The target is a DUF4352 domain-containing protein from Candidatus Dojkabacteria.

Target sequence: MLMTGCSFEKEIEMLTPEWIDSSGSEAEVRLQDLSALIKVNRYATAVDTDDDLQLVLFELEIVNLSNNYFPCSSSFFTIGIGESDFTQAEYLPNNLLIEDLPVKEIYINESCQGVIAFWLPIDSDTSDIALEFNGYYREATKYRIDFN

Starting binder sequence: MTDEEIIKRIYEIFEDAAEFLKEIYEKRFEDYLELKEAGKGKEMLPLEEYLARMVKSFKKDLELIVKFEVDKLLKENQ

The two are predicted to dock like this:
Amino acid sequence: MLMTGCSFEKEIEMLTPEWIDSSGSEAEVRLQDLSALIKVNRYATAVDTDDDLQLVLFELEIVNLSNNYFPCSSSFFTIGIGESDFTQAEYLPNNLLIEDLPVKEIYINESCQGVIAFWLPIDSDTSDIALEFNGYYREATKYRIDFN
Amino acid sequence: MTDEEIIKRIYEIFEDAAEFLKEIYEKRFEDYLELKEAGKGKEMLPLEEYLARMVKSFKKDLELIVKFEVDKLLKENQ
Repeated sequence: MLMTGCSFEKEIEMLTPEWIDSSGSEAEVRLQDLSALIKVNRYATAVDTDDDLQLVLFELEIVNLSNNYFPCSSSFFTIGIGESDFTQAEYLPNNLLIEDLPVKEIYINESCQGVIAFWLPIDSDTSDIALEFNGYYREATKYRIDFN
Repeated sequence: MTDEEIIKRIYEIFEDAAEFLKEIYEKRFEDYLELKEAGKGKEMLPLEEYLARMVKSFKKDLELIVKFEVDKLLKENQ
């Protein structure tokens, strides 16, 4: 009756991202008359997979450069691969512990940090992935955010 | 701007934000369905719970965008 089976089951694998430090530069982005610096601190690929998809994570730091608050949301980012666009994953595996990028106002002289996530085609190569900040405007300028 | 013009602009802000979020959240729902069909079911929330989360997230995004745009509109027309 030892807890061996319980120990084995309770020692189920947590998904531990193999983070890669970003070599990308900070990107200055605009949202109307506001501006911010966005930097990828680190990223991880194939954190979880199925037949056709892989989970890819980006840890972002966003620094408000404006004289007013800067609205922050993961919904303002997309990934382009060729002609396809991808939005942030709404749901993540329950055995993955990360700090999500918050939906919040970043006040003057402040910053925020958090992870955004995407389910991308299983055979996606990081060299083909274009992480972009788009904000929420139609026809807004897209800002490429380097990460590798 | 007249009061009527300001009110009309507020309605447009709401409609534009909702249209943007509709496109984003439609893609997110498609991803959920694909993952659930692919056998990730035990790792995925039941549909009812997923929808409750989606509504909550949508409301937070909508509030953020609309508040920002309305604040800007009112400041420009004070």

The structures and binding outcomes described here are computational predictions, not measurements, and may be mistaken.

The first variant, L64G + I65F, is strongly disfavored by the calculation. In the starting binder, L64 and I65 of helix 2 lie against target P71, F76, V103 and Y136. Glycine removes a side chain and tends to weaken helices, while phenylalanine adds bulk, so either could spoil the fit. No reliable pose emerges, and the starting binder remains the template, the best design so far and the basis for the next variant.

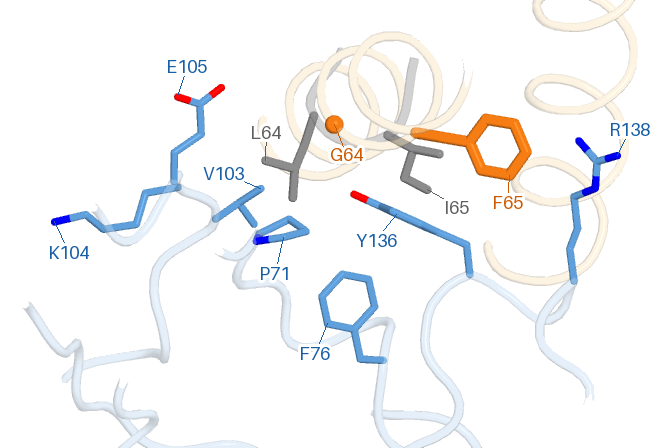
L64G + I65F near target P71, F76, V103 and Y136, with old side chains gray, new ones orange and target residues blue. These views use one predicted model apiece and draw its polar contacts as dashes; the text follows the consensus of the predictions, so the two can differ.

With D61Y + K67V, predicted affinity decreases sharply. Binder D61 hydrogen-bonds to target S73 and S75, and binder K67 forms a salt bridge with target E105. A bulky ring and an uncharged valine seem poor substitutes, although the modelled pose is too uncertain to show why.

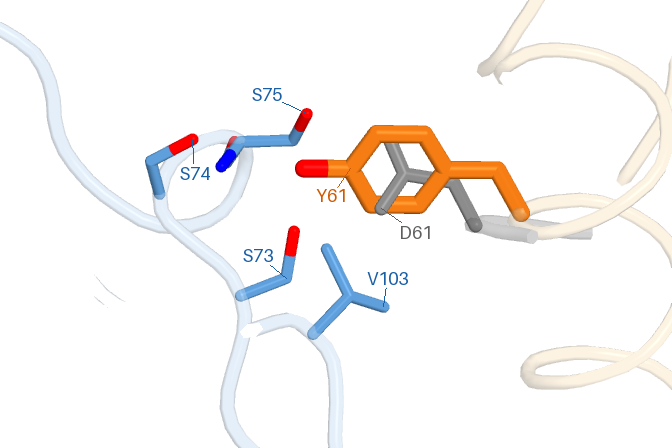
D61Y, laid onto the template's pose, near target S73 and S75.

Y50D + F68L leaves computed binding about the same. Binder position 50 loses target E90, but binder M54 moves against it, perhaps compensating. Leucine at 68 keeps the phenylalanine's contacts with target L34, Y69, P71 and Y136, suggesting that a ring is unnecessary there. Neither mutation is kept.

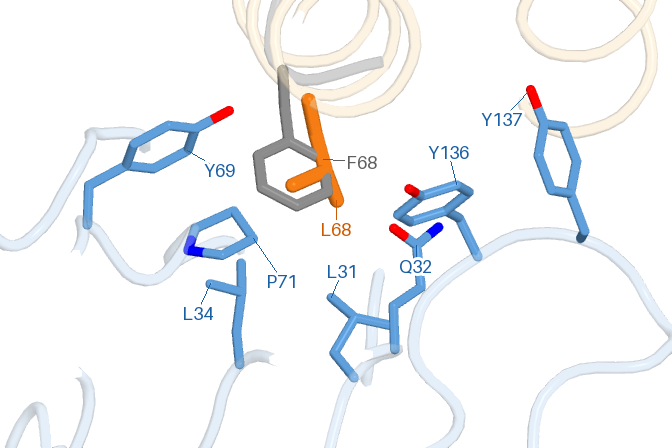
F68L among target L34, Y69, P71 and Y136.

E43R + M44L is expected to enhance affinity. In the binder's loop, E43 offered only a backbone hydrogen bond to target Y91. Arginine instead forms salt bridges with target D48 and D51 and lies along I12 and L15, while position 44 loosens its contact with Y91. A positive charge facing an acidic patch is the likely benefit, though the mutations are not tested separately. This variant becomes the template.

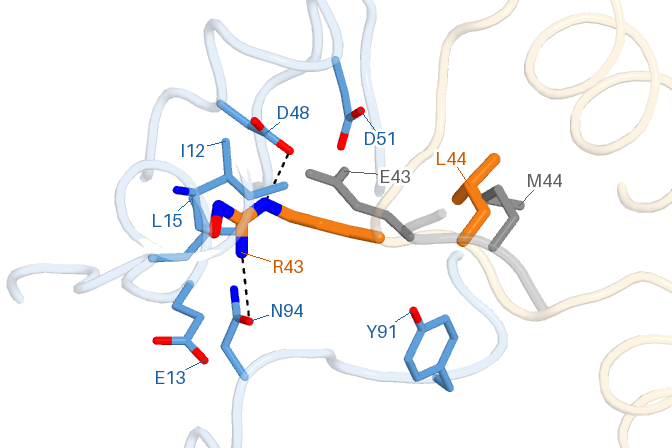
E43R + M44L near target D48, D51 and Y91, with the old binder laid onto the new pose.

Computed binding goes down with L44S + L45K. Both new side chains remain near target Y91, but binder K40 and K42 lose contacts with target D52 and D51. Replacing both leucines with polar residues may unsettle the loop.

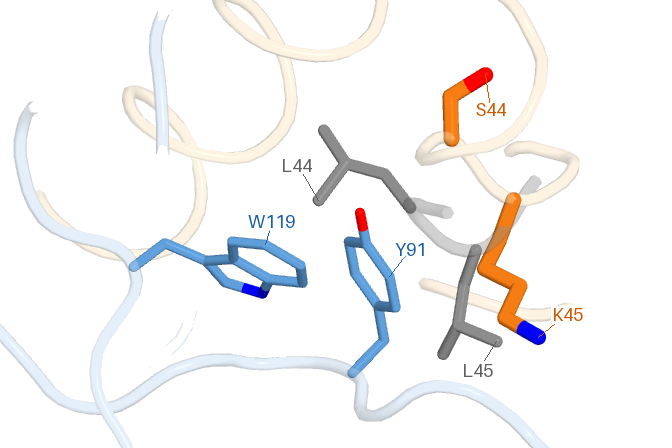
L44S + L45K near target Y91 and W119.

For K42I + F68L, predicted affinity decreases steeply. Binder K42 touched target I12 and hydrogen-bonded through its backbone to D51. Isoleucine does neither, and binder K40 also leaves target D51 and D52. Since L68 keeps its neighbors and was tolerated earlier, position 42 is the likelier cause.

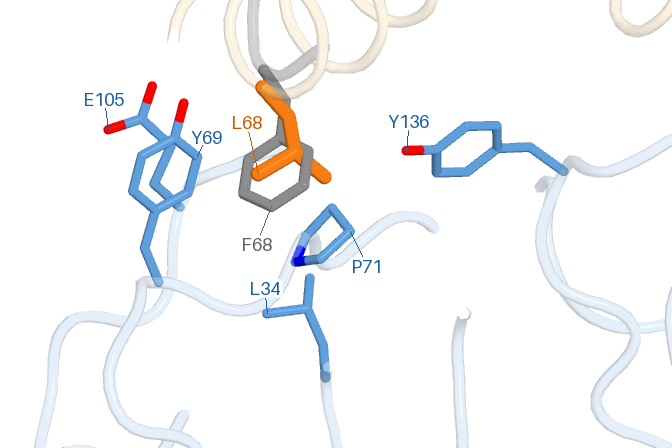
F68L beside target L34, Y69, P71 and Y136.

R43Q + S57Y is expected to reduce affinity. Neutral glutamine gives up the salt bridges to target D48 and D51 and turns toward P93 and N94. Tyrosine at binder position 57 loses the serine's hydrogen bond to target E90. Either loss could contribute.

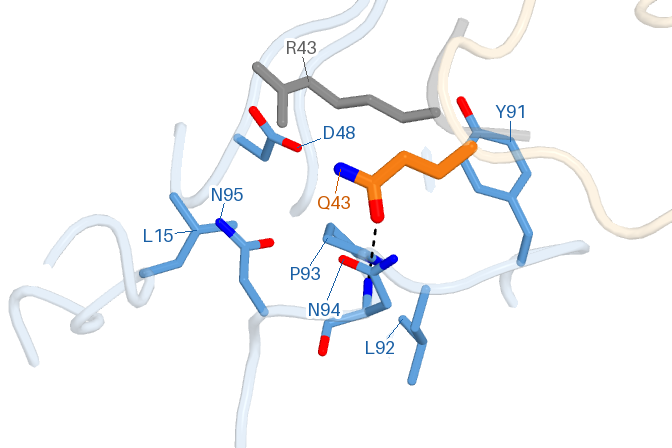
R43Q near target D48, P93 and N94.

Y25S makes little difference to predicted affinity. This helix 1 tyrosine only grazes target S75 and E90, so serine probably has little to lose. The template is unchanged.

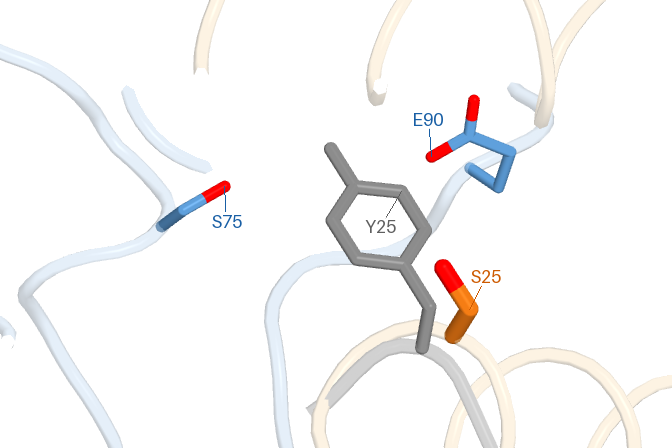
Y25S near target S75 and E90.

The single mutation E69V is disfavored by the calculation. Binder E69 hydrogen-bonds to target Y136 and Y137, whereas valine can only rest against Y136. These tyrosines appear to need a polar partner as well as contact with their rings.

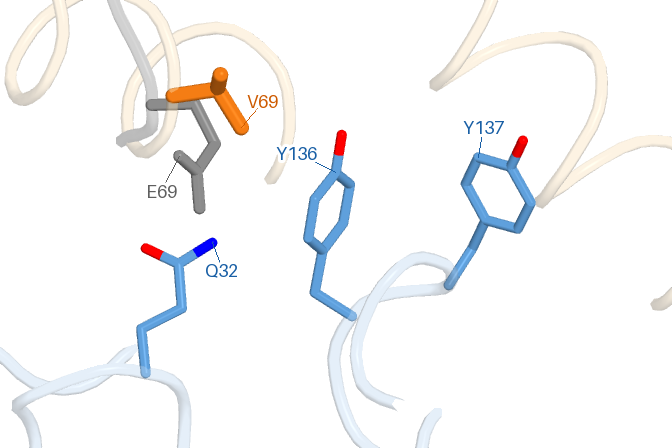
E69V beside target Y136 and Y137.

Computed binding goes down a long way with R43I + E69V. Isoleucine touches target D50 and W119 but cannot form salt bridges, and binder K40 and K42 lose their hold on target D51. Valine again lacks the hydrogen bonds to the target tyrosines. The drop exceeds that of E69V alone, which points to an added cost of losing the arginine.

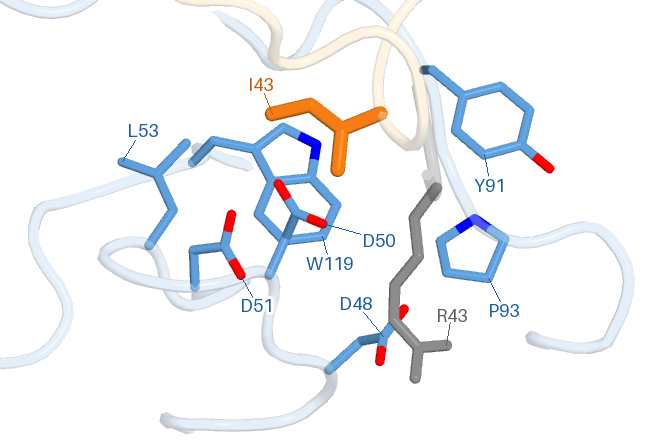
R43I near target D48, D50, D51 and W119.

D31G + K40R has no clear effect on computed binding. Binder D31 has no stable partner in this template, and glycine only brushes target E90. Arginine at 40 sits more loosely against the target than lysine did at D51 and D52, but retains the positive charge, which may be enough. Neither mutation is adopted.

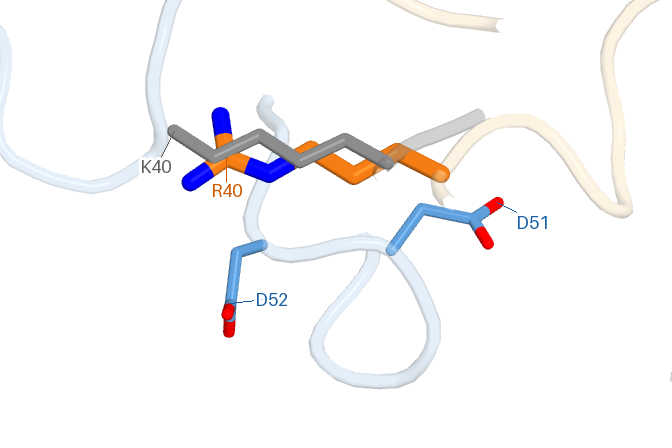
K40R near target D51 and D52.

Predicted affinity increases with F68V. The smaller side chain keeps target Y69 and P71 and exchanges L34 for E105. Farther away, binder L35 gains contact with target W119 and P121. Valine may let the whole binder settle differently, an advantage not seen in the variants with leucine here. F68V joins the template.

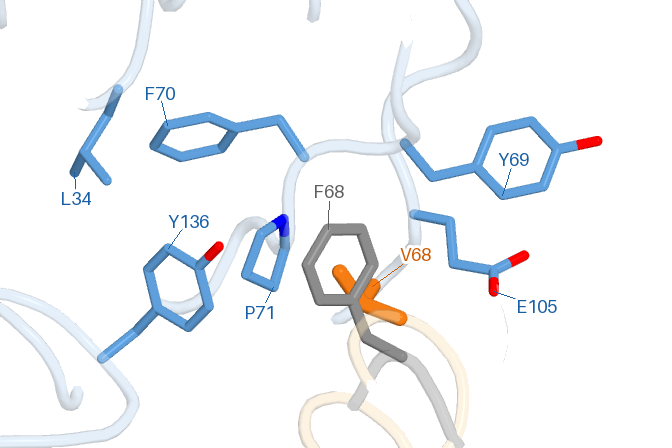
F68V among target L34, Y69, P71 and E105.

The calculation is indifferent to D31Q. In the new template, binder D31 touches target F86 and hydrogen-bonds to T87. Glutamine loses the former but preserves the hydrogen bonding, so the negative charge seems dispensable. The template retains aspartate.

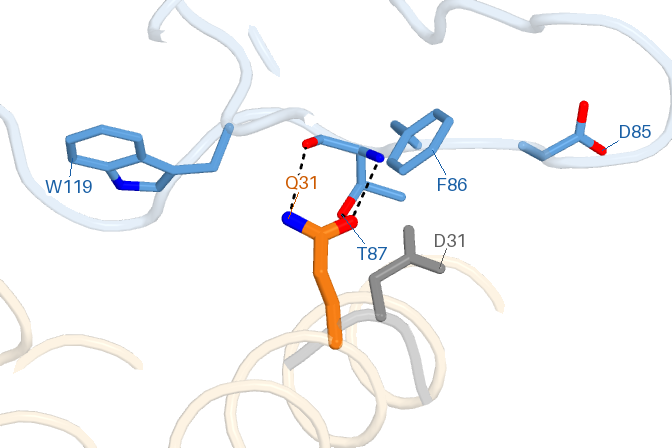
D31Q beside target F86 and T87.

D16E + K27E is expected to reduce affinity greatly. Binder D16 forms a salt bridge with target R138, which the longer glutamate fails to maintain. Binder K27 pairs with target D85, and reversing its charge probably turns attraction into repulsion. The pose shifts, and binder L35 leaves target W119 and P121.

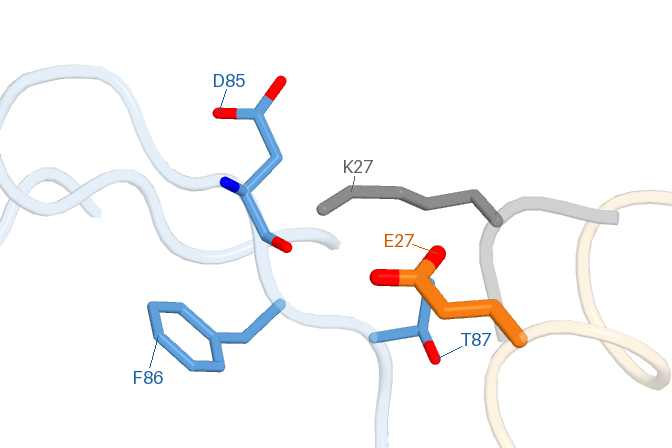
K27E near target D85, F86 and T87.

With E26S, predicted affinity holds steady. Neither side chain makes lasting contact with the target from this helix 1 position, which plausibly explains the tolerance. The mutation is not carried forward.

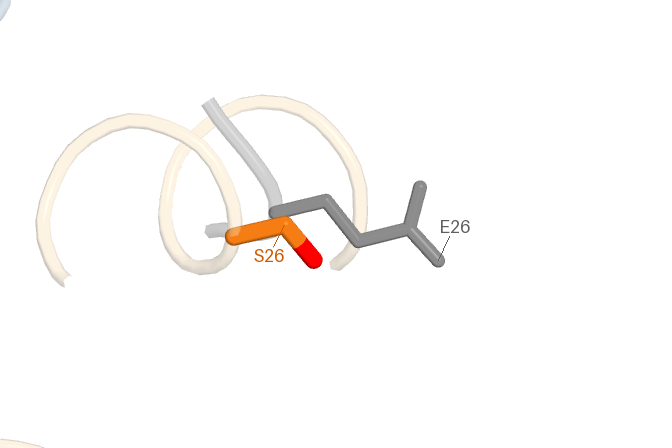
E26S, with no target residue close enough to be drawn.

The calculation disfavors L35S + D61T. Binder L35 nestles among target L53, F86, W119, L120 and P121, and the small, polar serine abandons this hydrophobic patch. Threonine at 61 keeps the hydrogen bond to target S73 but loses S75. The two effects cannot be separated.

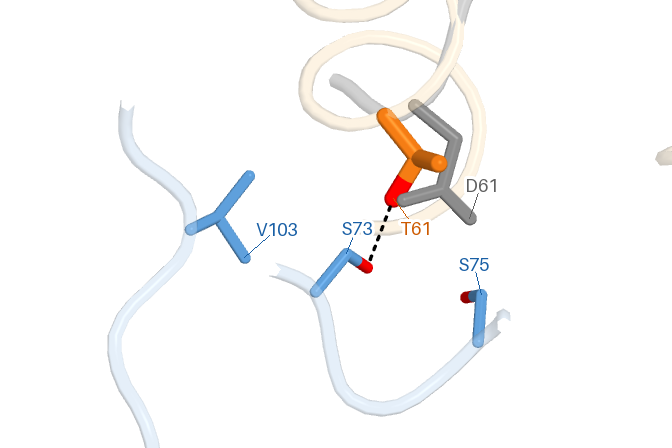
D61T near target S73 and S75.

Computed binding stays level with K8E + D31Q. Binder position 8 has no regular target partner with either charge, and Q31 again hydrogen-bonds to target T87. The template stays as it is.

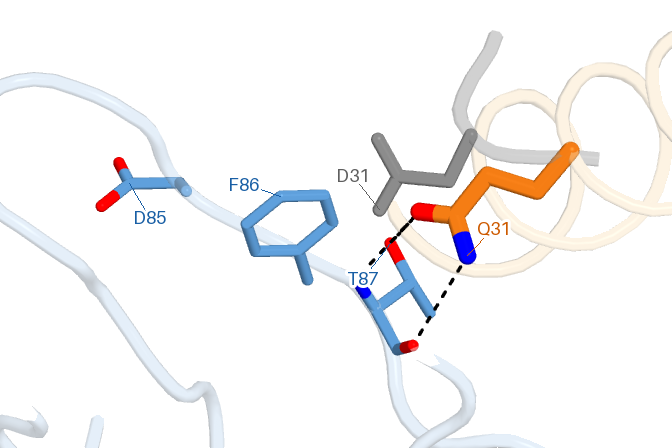
D31Q near target D85, F86 and T87.

Predicted affinity decreases markedly with K27Y + D61E. Tyrosine loses the salt bridge to target D85 and only skims T87. The pose shifts, separating binder D16 from target R138 and binder F20 from target F76. Because E61 still hydrogen-bonds to target S73 and S75, the lost lysine is the stronger suspect, although the added length at 61 could also matter.

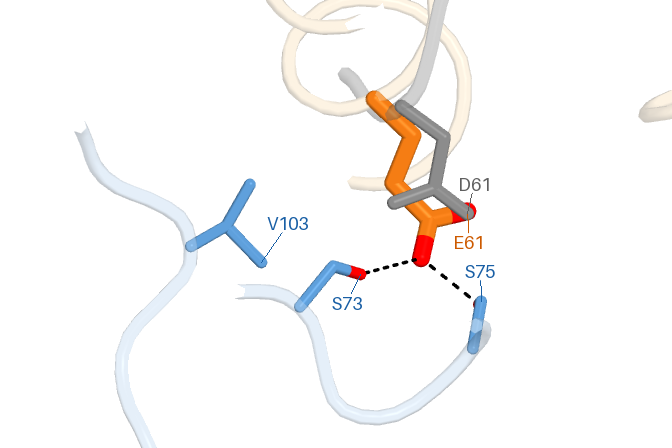
D61E near target S73, S75 and V103.

The best design overall carries E43R + M44L + F68V. The calculation favors it strongly over the starting binder and models its interface with confidence.

Final binder sequence: MTDEEIIKRIYEIFEDAAEFLKEIYEKRFEDYLELKEAGKGKRLLPLEEYLARMVKSFKKDLELIVKVEVDKLLKENQ

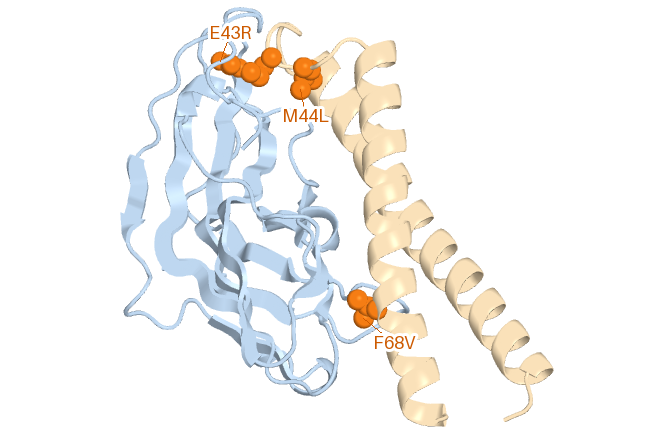
The final complex, with the target pale blue, the binder pale orange and side chains that differ from the start shown as orange spheres.

Against this target, the predictions favor positive binder side chains opposite acidic patches: R43, supported by K40 and K42, at target D48, D51 and D52, and K27 at target D85. They favor hydrophobic side chains at binder 35, against target F86 and W119, and at 64 and 65, around target P71 and F76, with compact valine preferred to phenylalanine at 68. Binder E69 supplies hydrogen bonding at target Y136, and short aspartates appear to suit binder 61, facing target S73 and S75, and binder 16, facing target R138. Apart from 68 and 69, these preferences rest on paired mutations and are less certain.

Binder positions 8, 25, 26 and 31 tolerate the substitutions tried. The predictions argue against removing the positive charge at 27, 42 or 43, making both 44 and 45 polar, cutting back the hydrophobic side chains at 35 or 64, or placing a nonpolar residue at 69.